The target is a retroviral-like aspartic protease family protein from a Verrucomicrobiota bacterium, possibly just one domain of it.

Target sequence: MGTFNVGCLIKNAVDREKAVRIPKLMVDTGSEATWIPKRMLVQAAIKPEKRQAYQMANGQWLYRDVGYAVIRVGDLETIEEVVFAEPGDYSLLGAHTLEGLNLVVDSRSKRLIPGPVRQAQIAPRRMGDPGFVMPAREVQGKPGPAPVVAFPRRRKATKRNGNGSRH

Starting antibody, with VH and VL each numbered sequentially: VH: EVQLQQSGPELVKPGASVKMSCKASGYTFTSHSMHWNKQSHGKSLEWIGYIYTNIGEAGYNHKFKGKATLTVDKSSSTAYMDVRTLTSEDSAVYYCGRRTEKGMDYWGQGTTLTVSS VL: DVLMTQTPLSLPVSLGDQASISCRSSQTLEHPIVGLFLEWYLQKPGQSPKLLIYKASNRFSGVPDRFSGSGSGTDFTLKISRVEAEDLGVYYCFQYMGGTYTFGGGTKLEIK

Here is the predicted structure of the unmutated complex.
């Protein structure tokens, strides 16, 4: 699958007046989470709410702050959990955000297109009845946070250096 | 005091376009987005969209995408809305509203648009 | 789109009565960390709308304490403890959770 970039607008979910344009996010259906440069989240006054662990392909653990933002792509927006990306991390538009926007990747044209039309249910039938049709996709695929594994990209040694560099 | 002064009433023929204005004073124009709302006679309010006055980026209710266009002129502290391809269903009062984290706290007086043959 | 249903459409009252206005959304307007994305506006006859309540329950500056907002999830209520003549007009709820923001259909508060 080819990679490509899209632009987005990031807004503070509480104070929608604080917004920052992100000119390029790499679309990455292999990452569940969306990764935004920390400086841009700070510019939008988005606060970290928690810290999560991510395991890289080489087995190393990364720990990153996570907060909430409005992400707008084209005319579509959703409130999403975003990772505060540090220098050396990629800036990624992840699968959970694509789901929240109902967008899918068209790999041939390298763009995002509307996902399947969500079907209105006329009258719900119970699962298992003859003729049951599954409702349009439910967002709750996952019960809880699996604190893993975003991959990876380049690794940079942004190190804590040795000495002299402790605060 | 924050004030939003909107342009005067418009009477136009179907198929034409109109550009209405909302001039802001009493605050830093580029520190807040401007929202636009429609109210047909005797009907509820409808949200049209917003514009971030500092960067000129607009967002639209999909119902009005292609129908309305929002722009700003920072030097005159004025927001504009163009409404194109007018029909009688576009006859309404149109309001601009300044938005803060607490909501649309100041509204213009409204611009009445009448589309009549 | 998030549908907003207000009830009742018309609410006749006598001055001094309590009034209660309901707003129901087709999707939650509540985020467990970020908060509530609902506002209330009053449009008095011949006037532009005015902000009354933000984040479901906070009175905007200058709004009398006889107004109170409550609710969570998809169900929200505006109450007026003792209706006064200046309270008459049309009340709108407004949501900004999703990408297209939506007013409710309005509730006209009027004298019996």
């Amino acid at each position: 699958m080819g990679t490509f970039n899209v632009g987005c607008l990031i807004k503070n979910a509480v104070d929608r007046e604080k917004a920052v344009r992100i000119p390029k996010l790499m679309v990455d259906t292999g990452s569940e989470a969306t990764w935004i440069p920390k400086r841009m989240l700070v510019q939008a006054a988005i606060k970290p709410e928690k810290r999560q662990a991510y395991q890289m392909a080489n087995g190393q653990w990364l720990y990153r702050d996570v907060g909430y933002a409005v992400i707008r792509v084209g005319d579509l927006e959703t409130i999403e959990e975003v990772v505060f990306a540090e220098p050396g991390d990629y800036s990624l538009l992840g699968a959970h955000t694509l789901e929240g926007l109902n967008l899918v990747v068209d790999s041939r044209s390298k763009r995002l297109i509307p996902g399947p039309v969500r079907q209105a249910q006329i009258a719900p039938r119970r699962m298992g009845d003859p003729g049951f049709v599954m409702p349009a996709r439910e967002v709750q695929g996952k019960p809880g946070p699996a604190p893993v594994v975003a991959f990876p990209r380049r690794r940079k040694a942004t190190k804590r250096n040795g000495n002299g560099s402790r605060h | 005091e924050v004030q939003l002064q909107q342009s005067g009433p418009e009477l136009v023929k179907p198929g034409a376009s109109v550009k209405m204005s909302c001039k802001a004073s009493g605050y830093t124009f580029t520190s807040h987005s401007m929202h636009w709302n429609k109210q047909s006679h005797g009907k509820s309010l409808e949200w049209i969209g917003y514009i971030y006055t500092n960067i000129g980026e607009a967002g639209y209710n999909h119902k009005f995408k292609g129908k309305a266009t929002l722009t700003v002129d920072k030097s005159s502290s004025t927001a504009y809305m163009d409404v194109r391809t007018l029909t009688s269903e576009d006859s309404a009062v149109y309001y601009c509203g300044r938005r803060t984290e607490k909501g649309m706290d100041y509204w213009g007086q409204g611009t009445t648009l009448t589309v009549s043959s | 789109d998030v549908l907003m249903t207000q009830t009742p459409l018309s609410l006749p009252v006598s001055l001094g009565d309590q009034a209660s206005i309901s707003c129901r959304s087709s999707q939650t307007l509540e985020h467990p960390i970020v908060g509530l994305f609902l506002e209330w506006y009053l449009q008095k006859p011949g006037q532009s709308p005015k902000l009354l309540i933000y984040k479901a329950s906070n009175r905007f500056s200058g709004v009398p304490d006889r107004f109170s907002g409550s609710g969570s999830g998809t169900d929200f209520t505006l109450k007026i403890s003792r209706v006064e003549a200046e309270d008459l007009g049309v009340y709108y709820c407004f949501q900004y959770m999703g990408g297209t923001y939506t007013f409710g259909g309005g509730t006209k508060l009027e004298i019996k």

All structures and binding effects here come from prediction rather than measurement.

## Design 1: VH 52 and 100

Is mutating VH tyrosine 52 to tryptophan and VH threonine 100 to histidine neutral for binding?

Result: No, it is predicted to be highly detrimental, and no reliable pose emerges. In the parent (the best design so far), Tyr52 packs against the target's Leu9, Lys11, Arg16, Glu17 and Ala19 and hydrogen-bonds to the Arg16 backbone. Thr100 only grazes target Glu17. Tryptophan may be too bulky for such close surroundings, though histidine could also contribute.

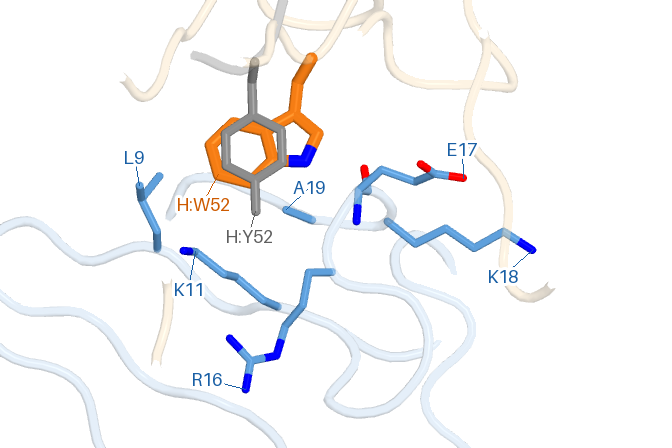
VH tyrosine 52 to tryptophan near target Leu9, Lys11, Arg16 and Glu17, with the old side chain gray, the new one orange and the target blue. Dashes in these pictures mark polar contacts in a single prediction; the discussion ignores those that don't recur across predictions.

## Design 2: VH 100

Does VH threonine 100 to glycine compromise binding?

Result: No, it roughly matches the parent's predicted binding. Glycine just brushes the target's Asp15 and Glu17, while VH Glu101 gains a backbone hydrogen bond to Asp15. The threonine side chain seems to contribute little, and the parent stays.

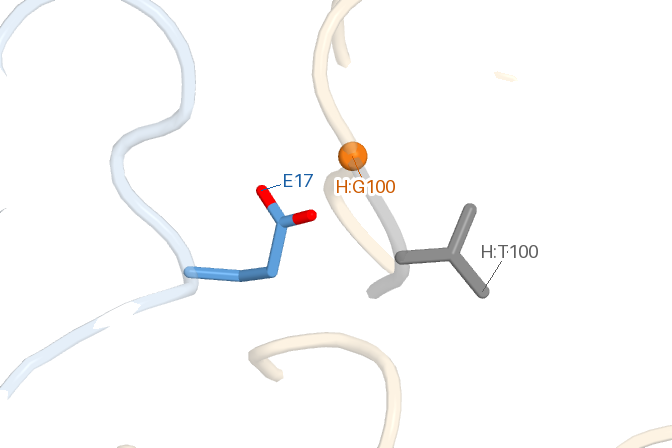
VH threonine 100 to glycine, beside target Glu17.

## Design 3: VH 58 and VL 37

With VH alanine 58 to serine and VL phenylalanine 37 to glycine, does the antibody hold on more firmly?

Result: No, about as firmly in the model. Ser58 keeps alanine's hydrogen bond to target Arg72, which uses the backbone. Gly37 loses the ring's packing on target Ile79, and VL Val34, Met97 and Tyr101 also lose contacts. The contacts don't explain why this costs so little.

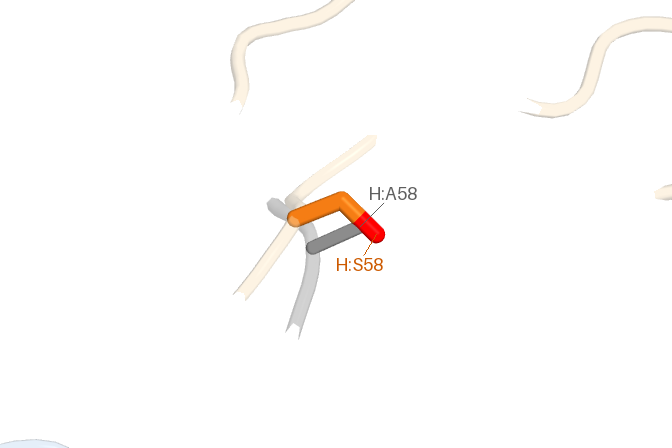
VH alanine 58 to serine, with no target residue near enough to draw.

## Design 4: VH 50 and VL 33

What follows from VH tyrosine 50 to valine with VL isoleucine 33 to methionine?

Result: Parity, approximately, in predicted binding. Valine cannot make tyrosine's hydrogen bonds to target Lys11 and Arg72, and Met33 keeps target Tyr68 but loses Glu49. The pose shifts, loosening VH contacts while VL gains others with target Ile79, Arg16 and Lys11, perhaps in compensation.

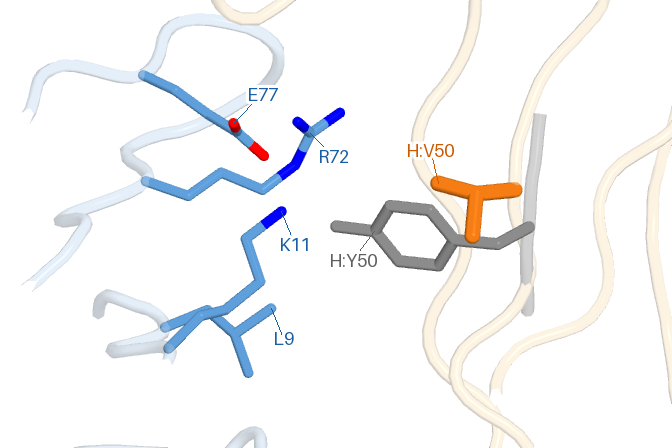
VH tyrosine 50 to valine, near target Leu9, Lys11, Arg72 and Glu77.

## Design 5: VH 57 and 99

Tighter, looser or the same with VH glutamate 57 to aspartate and VH arginine 99 to glutamate?

Result: Far looser, by prediction, with no dependable pose. The parent's Glu57 packs on target Leu9 and forms a salt bridge with Arg21, while its Arg99 rests against target Glu17. Aspartate preserves the charge, but Glu99 would put one acid beside another, making it the likelier cause.

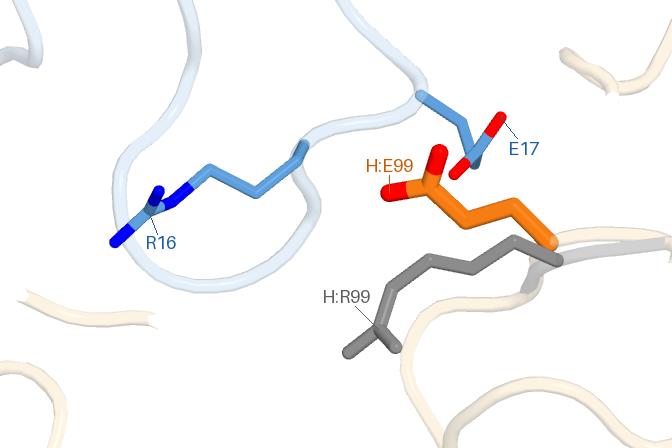
VH arginine 99 to glutamate, laid onto the parent's pose near target Arg16 and Glu17.

## Design 6: VL 37

Is the effect of VL phenylalanine 37 to tyrosine positive, negative or null?

Result: Essentially null for predicted affinity. Tyrosine retains the packing on target Ile79, adds Ala13 and Arg16, and hydrogen-bonds to the Ala13 backbone. VL Met97 gains a backbone bond to Arg16 too. The cost of stripping water from these polar groups may cancel the benefit.

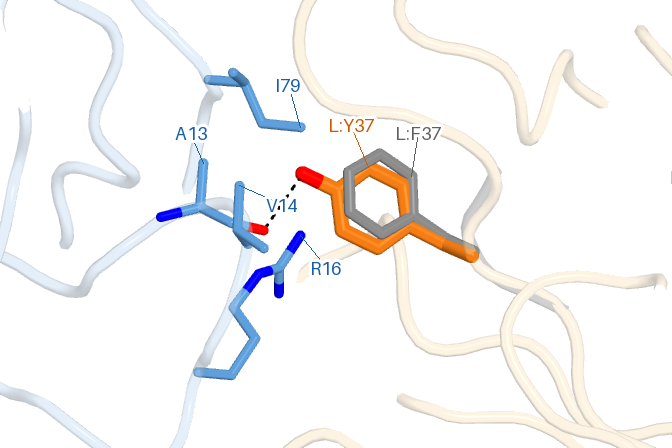
VL phenylalanine 37 to tyrosine near target Ala13, Arg16 and Ile79, with the parent laid onto the new pose.

## Design 7: VH 99 and VL 34

Is VH arginine 99 to glutamate with VL valine 34 to leucine a neutral change?

Result: No, it is predicted to be very damaging, and the pose becomes uncertain. Leucine might crowd the target's Ala13 and Tyr68, where valine packs. Still, both designs carrying Glu99 fare badly, which suggests repulsion from target Glu17.

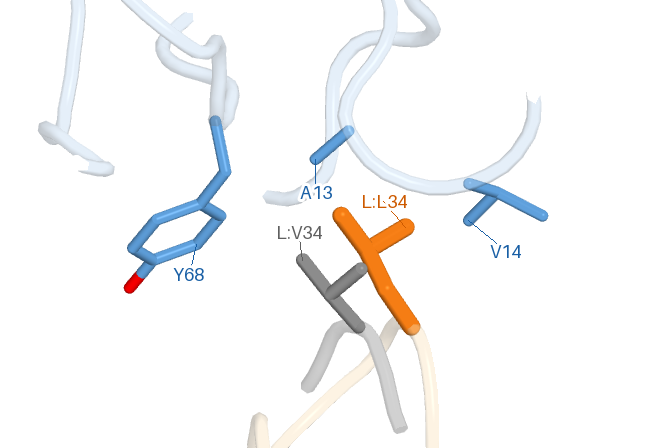
VL valine 34 to leucine, laid onto the parent's pose near target Ala13, Val14 and Tyr68.

## Design 8: VH 33 and 58

Do VH serine 33 to tyrosine and VH alanine 58 to valine compromise binding?

Result: Yes, severely in the model, which finds no convincing pose. Ser33 hydrogen-bonds to target Glu17 through both backbone and side chain, an arrangement a large ring could disrupt. Branched valine might also disturb the backbone bond from position 58 to target Arg72.

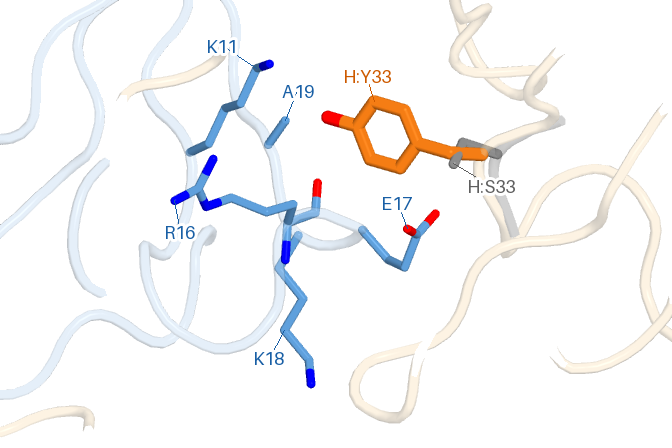
VH serine 33 to tyrosine, laid onto the parent's pose near target Lys11, Arg16 and Glu17.

## Design 9: VH 52 and 59

Is the grip firmer with VH tyrosine 52 to tryptophan and VH glycine 59 to tyrosine?

Result: No, it is predicted to be much weaker, with no trustworthy pose. Gly59 lies just within reach of target Arg72 and may lack room for a ring. A second poor outcome with Trp52 strengthens the suspicion that it misfits tyrosine's site, without isolating it.

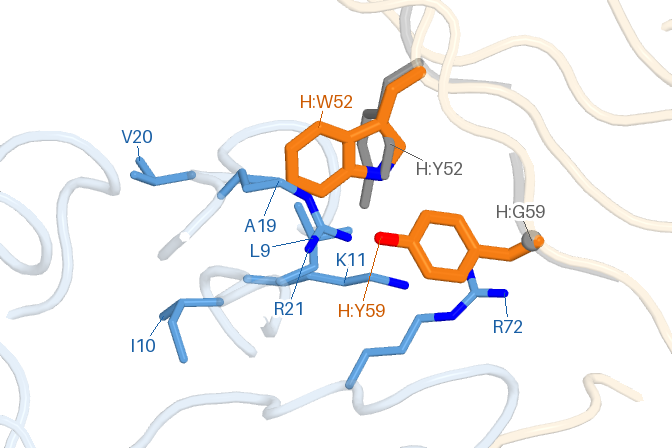
VH tyrosine 52 to tryptophan and glycine 59 to tyrosine, laid onto the parent's pose near target Leu9, Lys11 and Arg72.

## Design 10: VL 34 and 37

Which word describes VL valine 34 to histidine with VL phenylalanine 37 to isoleucine?

Result: Decline, a steep one in predicted binding, leaving the pose unresolved. Position 37, beside target Ile79, has accepted both glycine and tyrosine. That points tentatively to histidine, larger and more polar than the valine packed against target Ala13 and Tyr68.

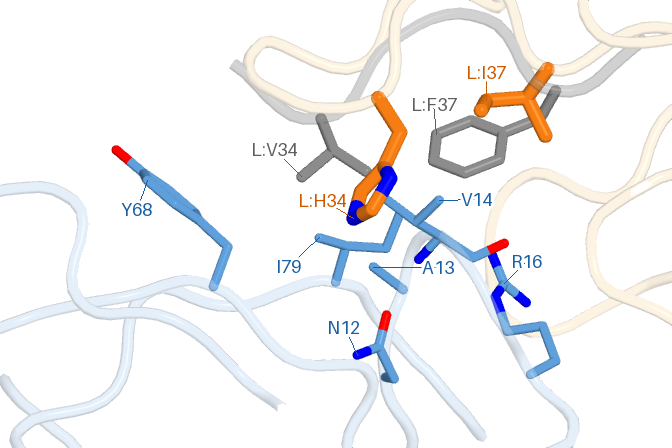
VL valine 34 to histidine and phenylalanine 37 to isoleucine, laid onto the parent's pose near target Ala13, Tyr68 and Ile79.

## Design 11: VL 96

What is the verdict on VL tyrosine 96 to glutamate: tighter, looser or the same?

Result: About the same, as modelled. Glutamate keeps the backbone hydrogen bond to target Arg16 but loses the ring's packing and forms no salt bridge. VL Val34 and Tyr101 each drop a contact as well. The backbone may matter more here than the side chain.

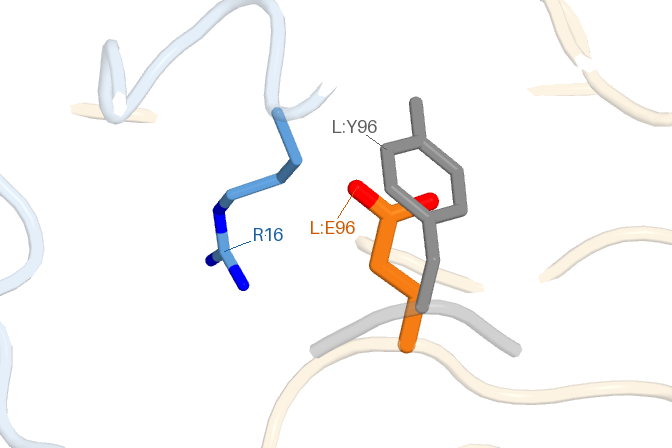
VL tyrosine 96 to glutamate, beside target Arg16.

## Design 12: VH 33 and 55

Are VH serine 33 to valine and VH isoleucine 55 to valine together positive, negative or null?

Result: Strongly negative for predicted affinity, with no credible pose. Ile55 makes only glancing contact with target Leu9, so trimming it seems mild. Losing the Ser33 hydroxyl that bonds to target Glu17 is the more plausible problem.

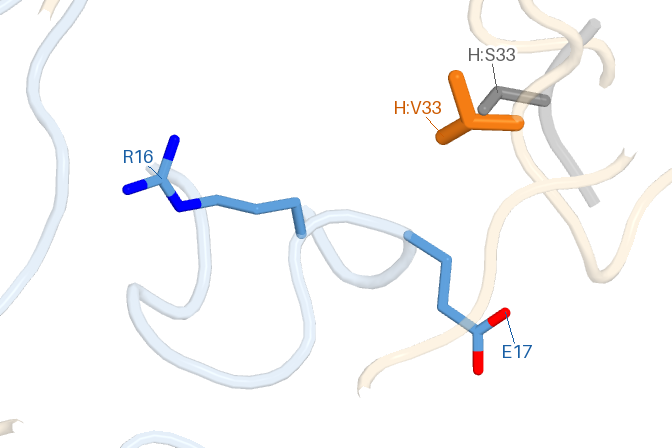
VH serine 33 to valine, near target Arg16 and Glu17.

## Design 13: VH 57

Is VH glutamate 57 to aspartate neutral on its own?

Result: No, it is predicted to be beneficial, and this becomes the parent. The shorter acid still packs on target Leu9 and now forms salt bridges with both Arg21 and Arg72, apparently sitting better between them. VH Ala58 loses its bond to Arg72, but VH Tyr60 gains a backbone bond to target Asp75, and VL His31 and Phe37 add packing. This further implicates Glu99 in design 5.

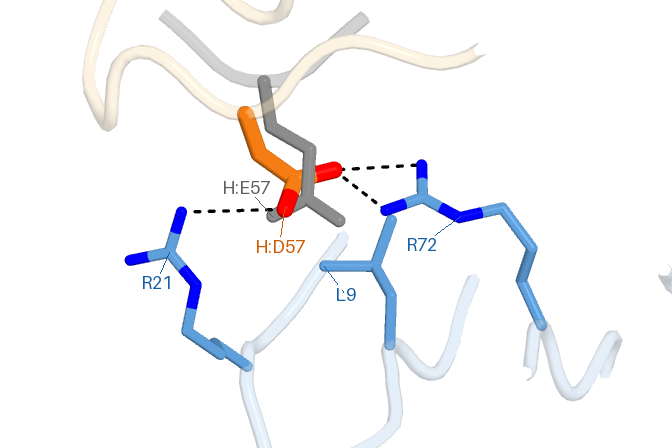
VH glutamate 57 to aspartate, among target Leu9, Arg21 and Arg72.

## Design 14: VH 50 and VL 33

Do VH tyrosine 50 to tryptophan and VL isoleucine 33 to leucine compromise the new parent?

Result: Yes, predicted binding weakens. Trp50 trades hydrogen bonds to target Lys11 and Arg72 for packing on them and Leu9, while Leu33 keeps target Tyr68. VH Arg99 gains a salt bridge to target Glu17, but Asp57's bridge to Arg72 and Tyr60's bond to Asp75 vanish. Since valine was tolerated at 50, bulk is a likelier cause than the missing hydroxyl.

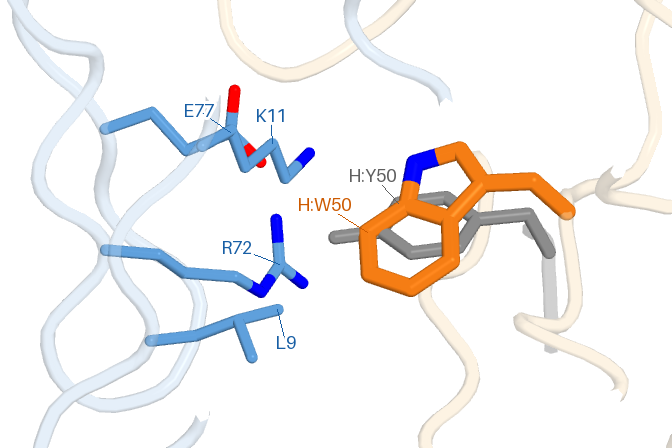
VH tyrosine 50 to tryptophan, near target Leu9, Lys11, Arg72 and Glu77.

## Design 15: VL 33 and 98

Does the antibody hold more firmly with VL isoleucine 33 to valine and VL glycine 98 to serine?

Result: Yes, more firmly by prediction, and both mutations carry forward. Val33 packs on target Glu49 as well as Tyr68, where the parent's isoleucine meets only Tyr68. Ser98 packs against target Glu77, which glycine hardly reaches. Either small adjustment in fit could account for the gain.

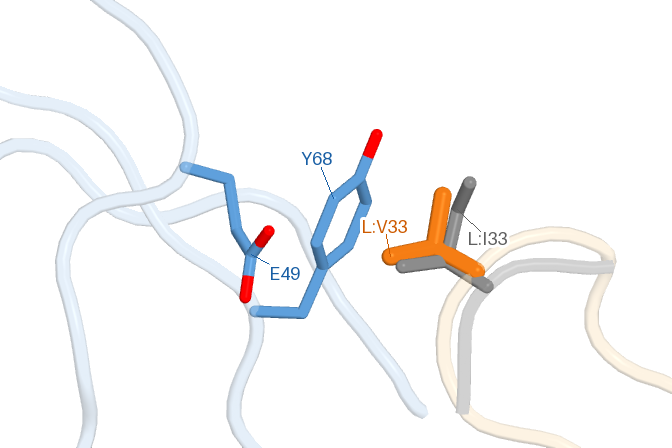
VL isoleucine 33 to valine, beside target Glu49 and Tyr68.

## Design 16: VH 33 and VL 33

What comes of VH serine 33 to tyrosine with VL valine 33 to phenylalanine?

Result: Decline, and a large one in the model, with no settled pose. Phenylalanine may crowd target Glu49 and Tyr68. However, every design replacing VH Ser33 has fared badly, suggesting that target Glu17 needs this small hydrogen-bonding partner.

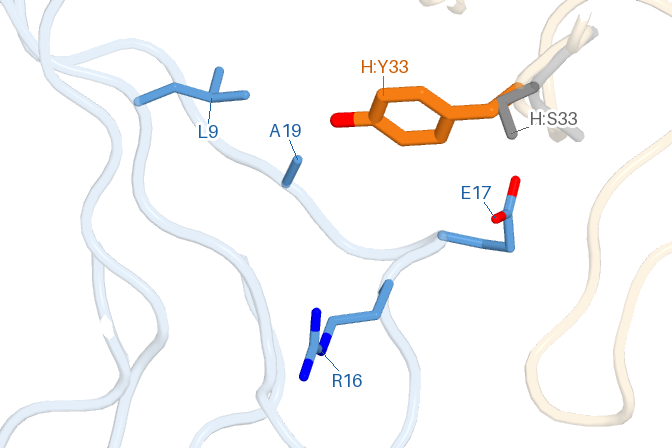
VH serine 33 to tyrosine, laid onto the parent's pose near target Leu9, Arg16, Glu17 and Ala19.

## What the target wants

The best is design 15, carrying VH glutamate 57 to aspartate, VL isoleucine 33 to valine and VL glycine 98 to serine. Its interface is confidently modelled, and its predicted binding is far better than the starting antibody's.

Final sequence: VH: EVQLQQSGPELVKPGASVKMSCKASGYTFTSHSMHWNKQSHGKSLEWIGYIYTNIGDAGYNHKFKGKATLTVDKSSSTAYMDVRTLTSEDSAVYYCGRRTEKGMDYWGQGTTLTVSS VL: DVLMTQTPLSLPVSLGDQASISCRSSQTLEHPVVGLFLEWYLQKPGQSPKLLIYKASNRFSGVPDRFSGSGSGTDFTLKISRVEAEDLGVYYCFQYMSGTYTFGGGTKLEIK

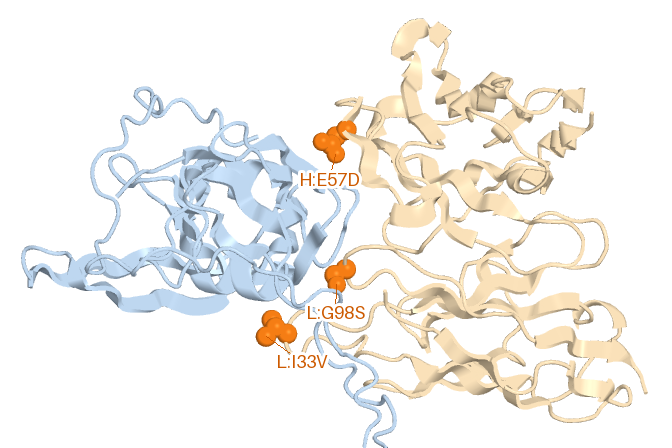
The final complex, with the target pale blue, the antibody pale orange and the mutated side chains as orange spheres.

The predictions most clearly favor a short acid at VH 57, pairing with target Arg21 and Arg72. They also support keeping VH Ser33 and Arg99 against target Glu17, and VH Tyr52 across the surface from Leu9 to Ala19. In VL, they favor compact valines at 33 and 34 against target Tyr68, with serine at 98 beside Glu77. VH 100 and VL 37 and 96 look more forgiving.

The apparent things to avoid are an acid at VH 99, tryptophan at VH 50 or 52, and larger side chains at VH 33 or VL 34, although each was tested only alongside another mutation.